Designing a minibinder against a Sporomusaceae histidine kinase

The target is a histidine kinase from Sporomusaceae, possibly just one domain of the protein.

Target sequence: MINDVQDVKDVAKEKSRQLNCEIDKELKLQERLNRIAHDLRDAVDMTIEMRQQSPQSKGEVTRLWENFLGQFLGYIKHRSKESKDNLLSGISWTRMKLF

The starting binder has 88 residues: SEIEREVRREFQRRGQNIQNTFQEELDAFDEGDEEKYERLDREFDEKMRRFVRNLLDALEIIADRRRGRRRRNRRLRRLLEEMEEEEQ

Co-folded model of the target and the binder:
Amino acid sequence: MINDVQDVKDVAKEKSRQLNCEIDKELKLQERLNRIAHDLRDAVDMTIEMRQQSPQSKGEVTRLWENFLGQFLGYIKHRSKESKDNLLSGISWTRMKLF
Amino acid sequence: SEIEREVRREFQRRGQNIQNTFQEELDAFDEGDEEKYERLDREFDEKMRRFVRNLLDALEIIADRRRGRRRRNRRLRRLLEEMEEEEQ
Repeated sequence: MINDVQDVKDVAKEKSRQLNCEIDKELKLQERLNRIAHDLRDAVDMTIEMRQQSPQSKGEVTRLWENFLGQFLGYIKHRSKESKDNLLSGISWTRMKLF
Repeated sequence: SEIEREVRREFQRRGQNIQNTFQEELDAFDEGDEEKYERLDREFDEKMRRFVRNLLDALEIIADRRRGRRRRNRRLRRLLEEMEEEEQ
């Protein structure tokens, strides 16, 4: 079966297809994360401008961010409990360049 | 600048601490320890709130073109001191 020349070619073909499918999924995820990152950068730029132009708005802008994160992290908490998979695991904070 | 690197390292340390707290929260949930789970859940939320507030402060300081480098470094050191006091 595996020793048959045709069977070896069939196995190699399927492995190549599986690898291509996984690469496609990763590229789609990267594209979505890029769009999200773009919007987040815009929001950060808006936040900085608002805080510099109107220091008294600092509290309101912070509350907007806390509300956004509460909704997002609440979803992450829910899905992590459902799947029994820590969706934040594996993040290397030492490799992140925060600024 | 060296103070920017110190501040970045502090955020990295806090990020790891938050991640560890979340893992403990999930472990407590799986064990059915409701009181521990609820305590850790509140700790995670509070740590994340402080992390975000401090990060926005740092980014504003770094992006401020109206002030010179010496003033920015002084503000960053003050921020680092405030963050370290939060841990007390």

The site runs along the target's helices from V44 to K81 and on through a largely looped stretch ending at F99. The binder meets it with two helices. Structures and effects on binding all come from a computer model, and none is measured. Each round makes one substitution in the incumbent, the best design so far.

1. Would you keep or drop F to H at position 29, where the binder's first helix rests against target K81? Either way; predicted binding barely shifts, and the incumbent stays. Histidine leans on the same lysine, which suggests that either flat ring can cover it.

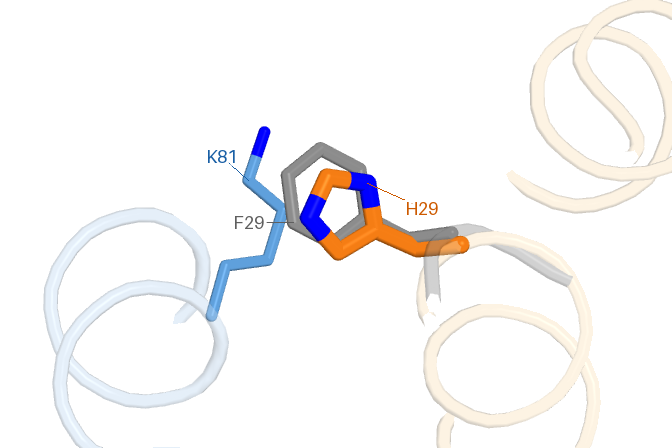
F to H at position 29 beside target K81, with the old side chain gray, the new one orange and target residues blue. These views use one predicted model apiece and draw its polar contacts as dashes; the description keeps to bonds found in a majority of the models.

2. Would Q to H at position 12 raise or lower binding, given that this first-helix glutamine lies against target W93 and T94 and hydrogen-bonds to the backbone of W93 and M96? Neither; predicted binding is about level, so glutamine remains. Histidine, also a hydrogen-bond donor, reproduces those contacts.

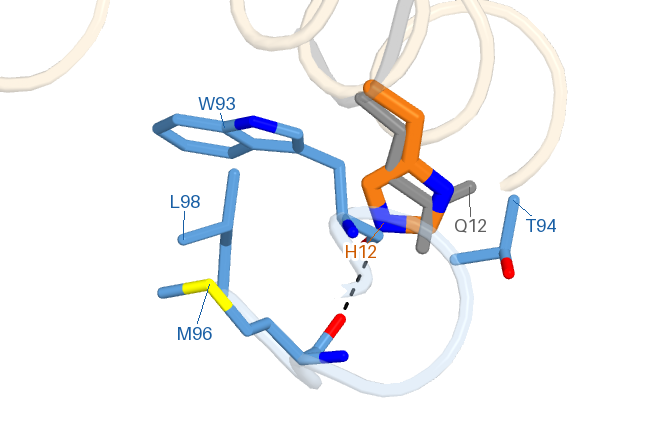
Q to H at position 12, with target W93, T94, M96 and L98.

3. What would you expect from F to L at position 22, a first-helix ring nestled among target K77, S80, N86 and L88? Expect weaker binding, and the substitution is dropped. The model no longer places the binder reliably, so the new contacts are unknown. Leucine may be too small to span this patch.

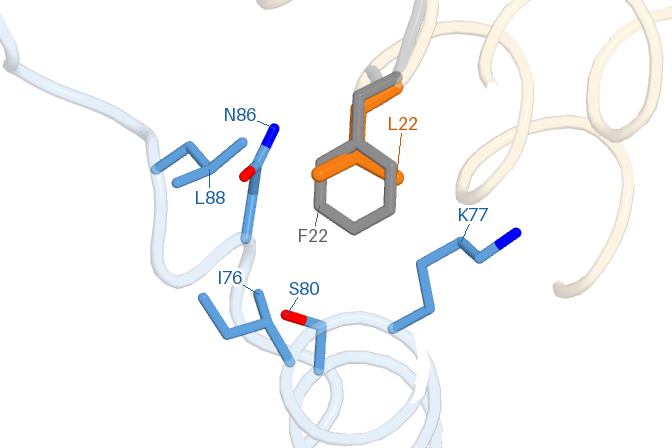
F to L at position 22, with target K77, S80, N86 and L88.

4. Is A to S at position 58 worth keeping, where a second-helix alanine only grazes target F99? Drop it; predicted binding suffers. Serine finds no lasting partner, and binder F51 loses touch with target W93. A hydroxyl may sit poorly in these nonpolar surroundings and disturb nearby packing.

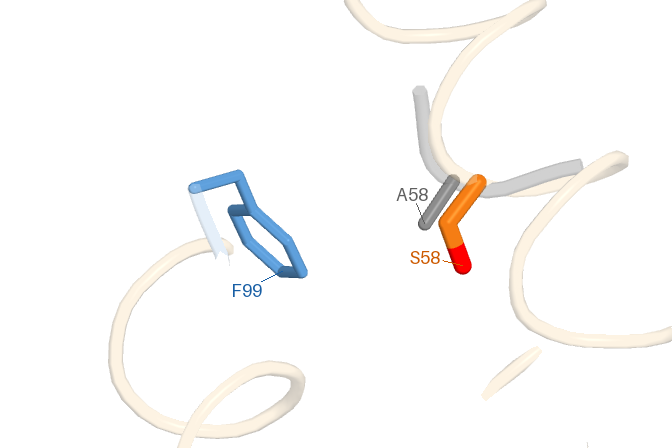
A to S at position 58, near target F99.

5. Does F to M at position 11, where the first helix presses on target L98 and F99, raise or lower binding? Neither, by the prediction, and phenylalanine stays. Methionine only brushes those residues. Binder Q19 and F44 stop packing against target L88, while Q19 gains packing and a backbone hydrogen bond at target S89, which may partly compensate.

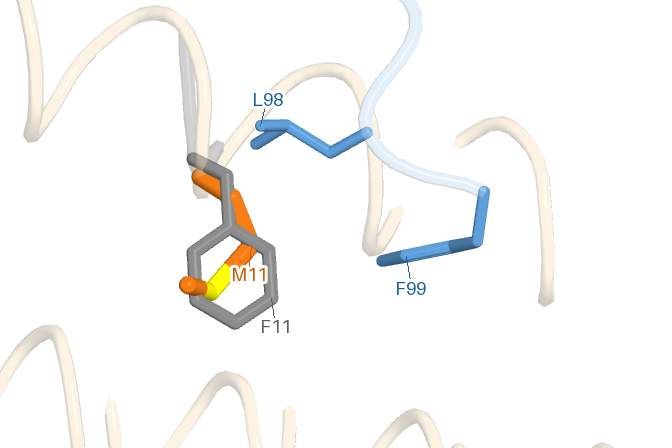
F to M at position 11, with target L98 and F99.

6. What should follow from F to M at position 44, a second-helix ring touching target L73, K77 and L88? Expect weaker binding, so the incumbent holds. The modelled complex becomes too uncertain to read contacts from. A flexible methionine probably cannot replace the broad, rigid surface that phenylalanine offers these side chains.

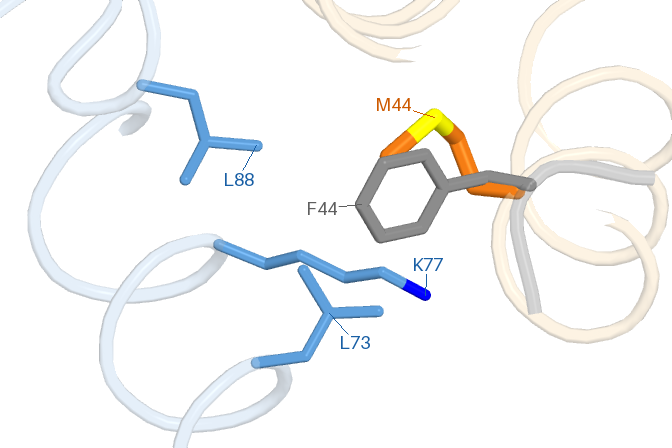
F to M at position 44, with target L73, K77 and L88.

7. Would you keep Y to P at position 37, where a second-helix tyrosine hydrogen-bonds to target K81? Drop it; modelled binding suffers. Proline makes no stable contact with the target. Binder E25 gains a salt bridge to K81, but binder F29 leaves that lysine and binder F51 leaves target W93. Proline cannot replace the hydrogen bond and may also distort the helix.

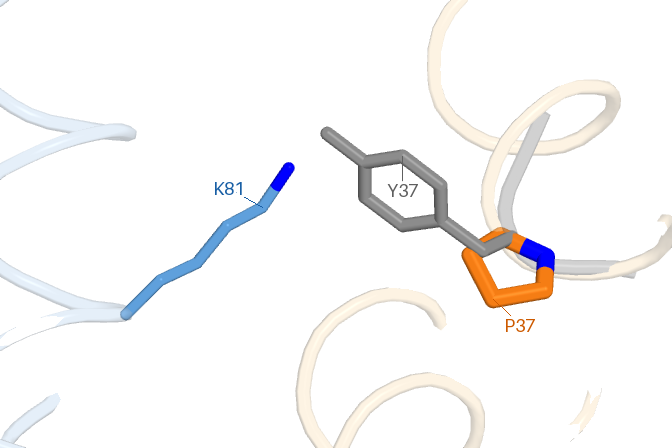
Y to P at position 37, near target K81.

8. Would F to V at position 51, where the second helix meets target W93, push binding up or down? Down, the model predicts, and phenylalanine is retained. Valine has no consistent target contact. It is probably too short to reach the tryptophan, and it may leave a gap between the binder's own helices.

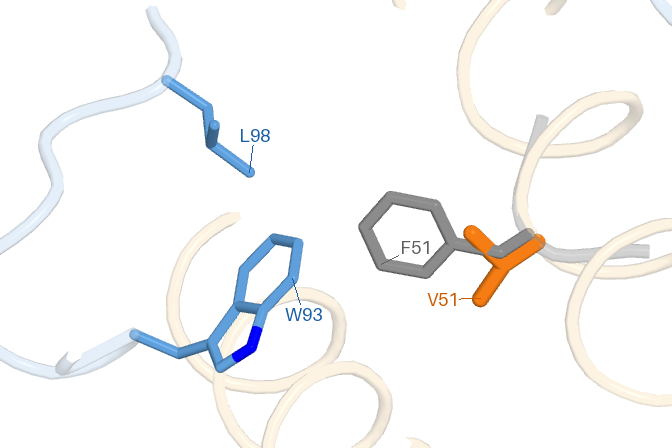
F to V at position 51, with target W93 and L98.

9. What would you expect from Y to E at position 37, again replacing the tyrosine that hydrogen-bonds to target K81? Expect stronger binding; this becomes the incumbent. Glutamate forms a salt bridge with K81, and binder E25 now pairs with both target K77 and K81. Elsewhere, binder E60 takes over from D57 in pairing with target K58, and binder Q19 and F44 lose their packing on target L88. Negative charge facing the lysines is the likely benefit.

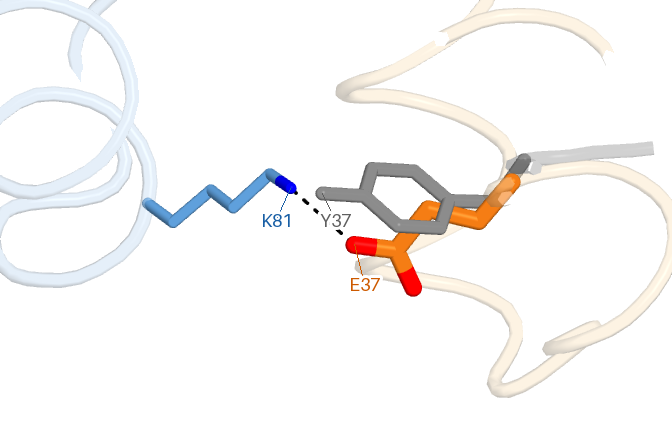
Y to E at position 37, beside target K81.

10. Keep or drop L to E at position 56, a second-helix leucine lying against target W65? Drop it; predicted binding falls sharply. Glutamate forms a salt bridge with target R51 but gives up the tryptophan. Among other shifts, the binder's first helix loses contacts with target L98, K77 and the W93 backbone. The new ion pair apparently cannot make up for the lost hydrophobic packing.

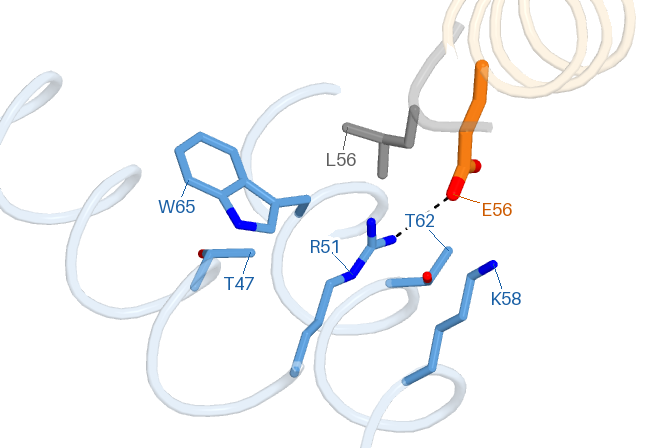
L to E at position 56, with target R51, T62 and W65.

11. Would Q to L at position 12 raise or lower binding, when the glutamine touches target W93 and T94 and hydrogen-bonds to the W93 backbone? Neither; computed binding is much the same, and glutamine stays. Leucine retains only the packing on W93, and binder E60 parts from target Q52. Since histidine is also tolerated, covering the tryptophan may matter more here than hydrogen bonding.

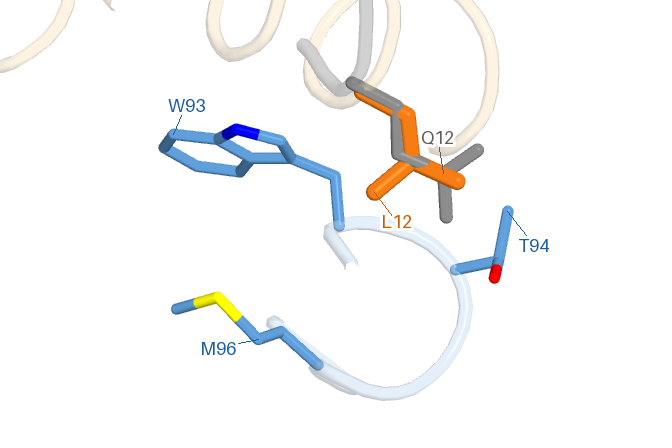
Q to L at position 12, with target W93, T94 and M96.

12. What happens with V to T at position 52, where the second helix touches target L69? Expect stronger binding, and threonine joins E37 in the incumbent. It keeps L69 and also packs against target E66, although binder D45 loses its salt bridge to target K77. Threonine has valine's shape with a polar hydroxyl, which may suit a spot between a leucine and a charged residue.

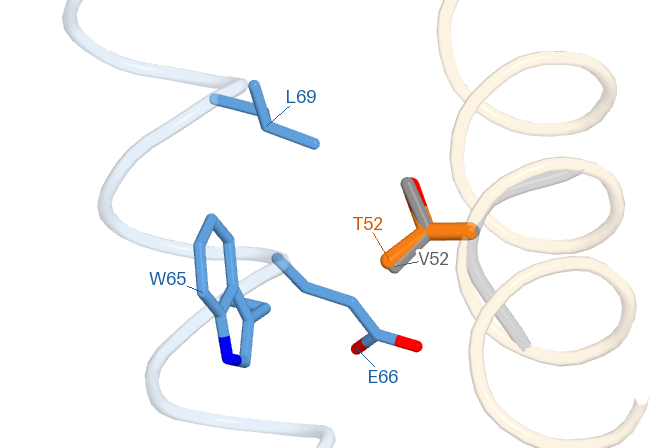
V to T at position 52, with target W65, E66 and L69.

13. Would you keep E to Y at position 37, putting tyrosine back in place of the glutamate paired with target K81? Drop it; binding is predicted to suffer badly. Tyrosine restores the hydrogen bond, and binder D45 regains target K77. However, binder E25 loses its salt bridge to K77 and its packing against both lysines. This supports the idea that K81 prefers a charged partner at position 37.

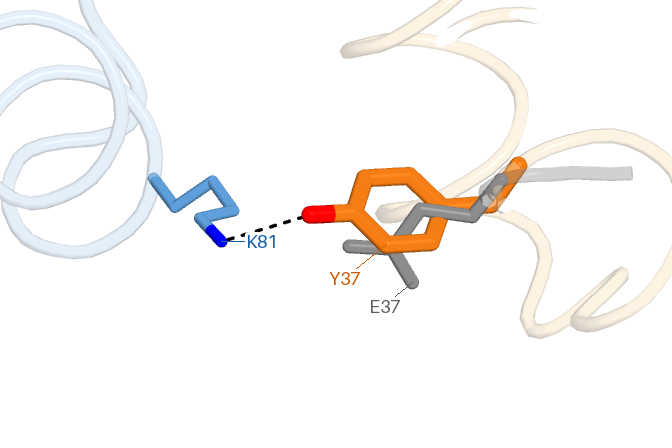
E to Y at position 37, beside target K81.

14. Is binding raised or lowered by E to H at position 25, a first-helix glutamate that packs against and forms salt bridges with target K77 and K81? Neither; the prediction hardly moves, and glutamate remains. Histidine touches and hydrogen-bonds to K81, while binder D45 pairs with target K77 and binder F22 reaches target I76. Neighboring acids seem able to cover for the missing charge.

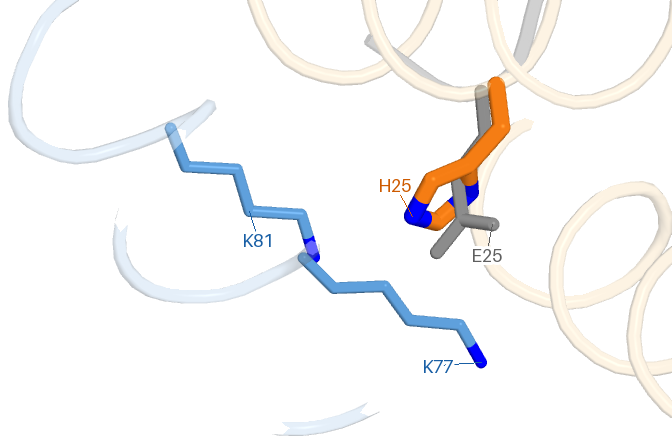
E to H at position 25, with target K77 and K81.

15. What would you expect from L to I at position 56, where leucine now contacts target T62 and W65? Expect weaker binding, so leucine stays. Isoleucine keeps W65 but trades T62 for target R51, and binder T52 also meets W65. The contacts give no clear reason for the decline, though branching next to the backbone may fit less well. Being hydrophobic is apparently not enough here.

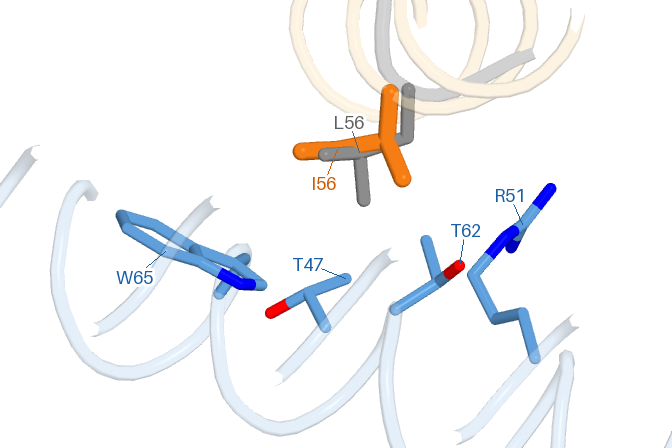
L to I at position 56, with target R51, T62 and W65.

16. Should you keep L to F at position 26, where the first helix lies against target S80, K81 and N86? Keep it; predicted binding improves, making this the incumbent. Phenylalanine holds those contacts and extends to target K84 and D85. Binder Q19 adds a hydrogen bond to the backbone of target I91, and binder T52 packs on target W65. The larger ring probably fills the corner where the target's helix turns into a loop.

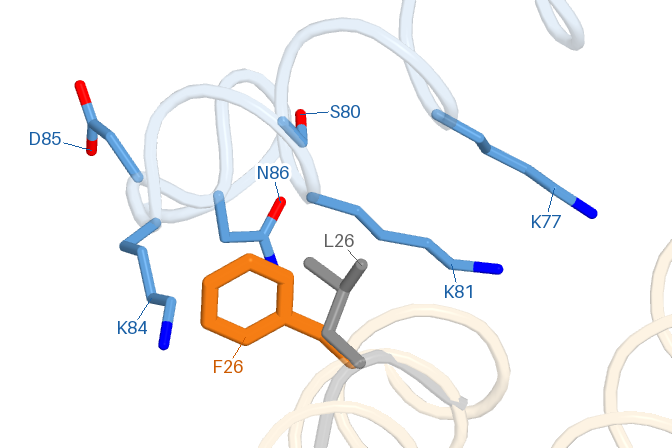
L to F at position 26, with target S80, K81, K84, D85 and N86.

17. With F26 now nearby, does F to H at position 29, whose ring still rests on target K81, raise or lower binding? Neither; modelled binding is again about unchanged, and phenylalanine is retained. Histidine keeps the lysine contact, so the position seems tolerant in both settings.

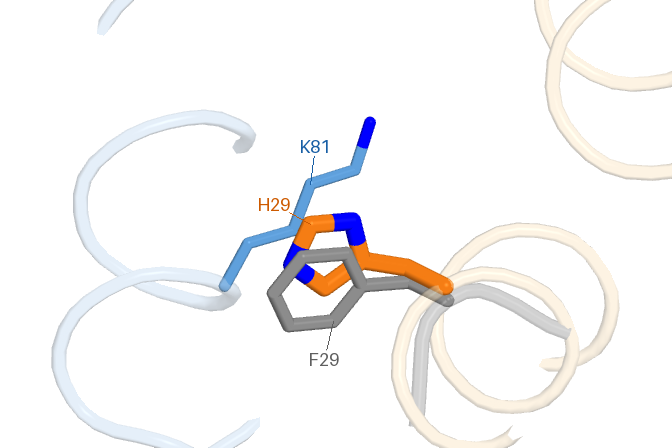
F to H at position 29, beside target K81.

18. What would you expect from D to E at position 30, a first-helix aspartate in a salt bridge with target K84? Expect roughly unchanged binding, so aspartate stays. The longer glutamate scarcely reaches K84, which suggests that this salt bridge contributes little.

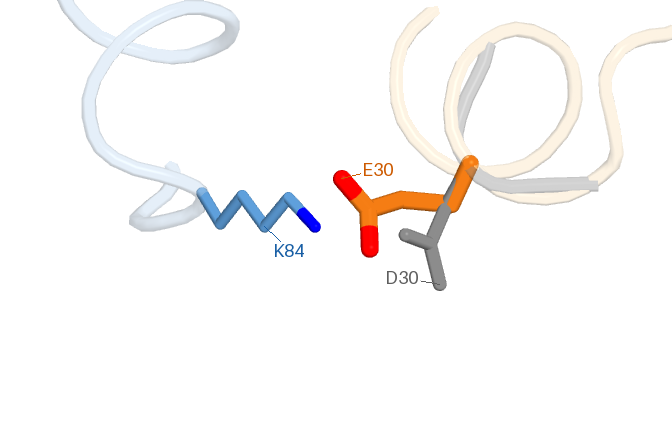
D to E at position 30, near target K84.

The best design overall comes from round 16 and carries Y to E at position 37, V to T at position 52 and L to F at position 26. It is predicted to bind far better than the start, and the model is confident of its interface.

Final sequence: SEIEREVRREFQRRGQNIQNTFQEEFDAFDEGDEEKEERLDREFDEKMRRFTRNLLDALEIIADRRRGRRRRNRRLRRLLEEMEEEEQ

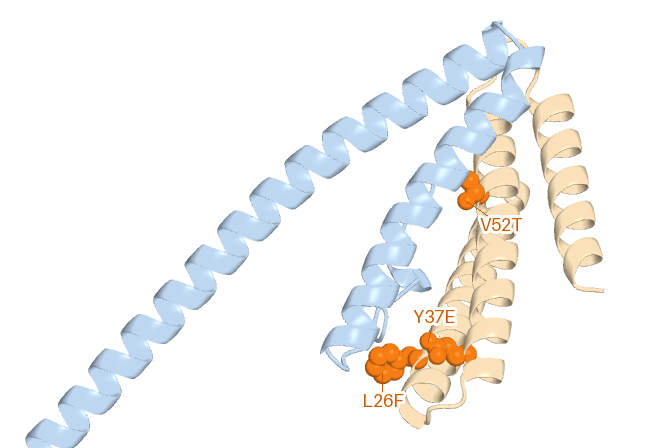
The whole final complex, with the target pale blue, the binder pale orange and the side chains that differ from the start as orange spheres.

So what does this target want from a binder? Around target K77, K81 and the following loop, the predictions favor broad rings together with negative charge: phenylalanine at binder positions 22, 26 and 44, and glutamate at 37. Near target W65, E66 and L69, they favor leucine at 56 and threonine at 52. Toward target W93 and F99, they favor phenylalanine at 51 and alanine at 58, perhaps partly to support the binder's own packing, since neither makes a firm target contact in the final model. Binder positions 11, 12, 25, 29 and 30 tolerate the replacements tried, even where a hydrogen bond or salt bridge is lost.

The predictions argue against swapping the rings at 22, 44 or 51 for slimmer side chains, and against proline or tyrosine at 37, serine at 58 and isoleucine at 56. They weigh heavily against glutamate at 56, even though it offers a salt bridge.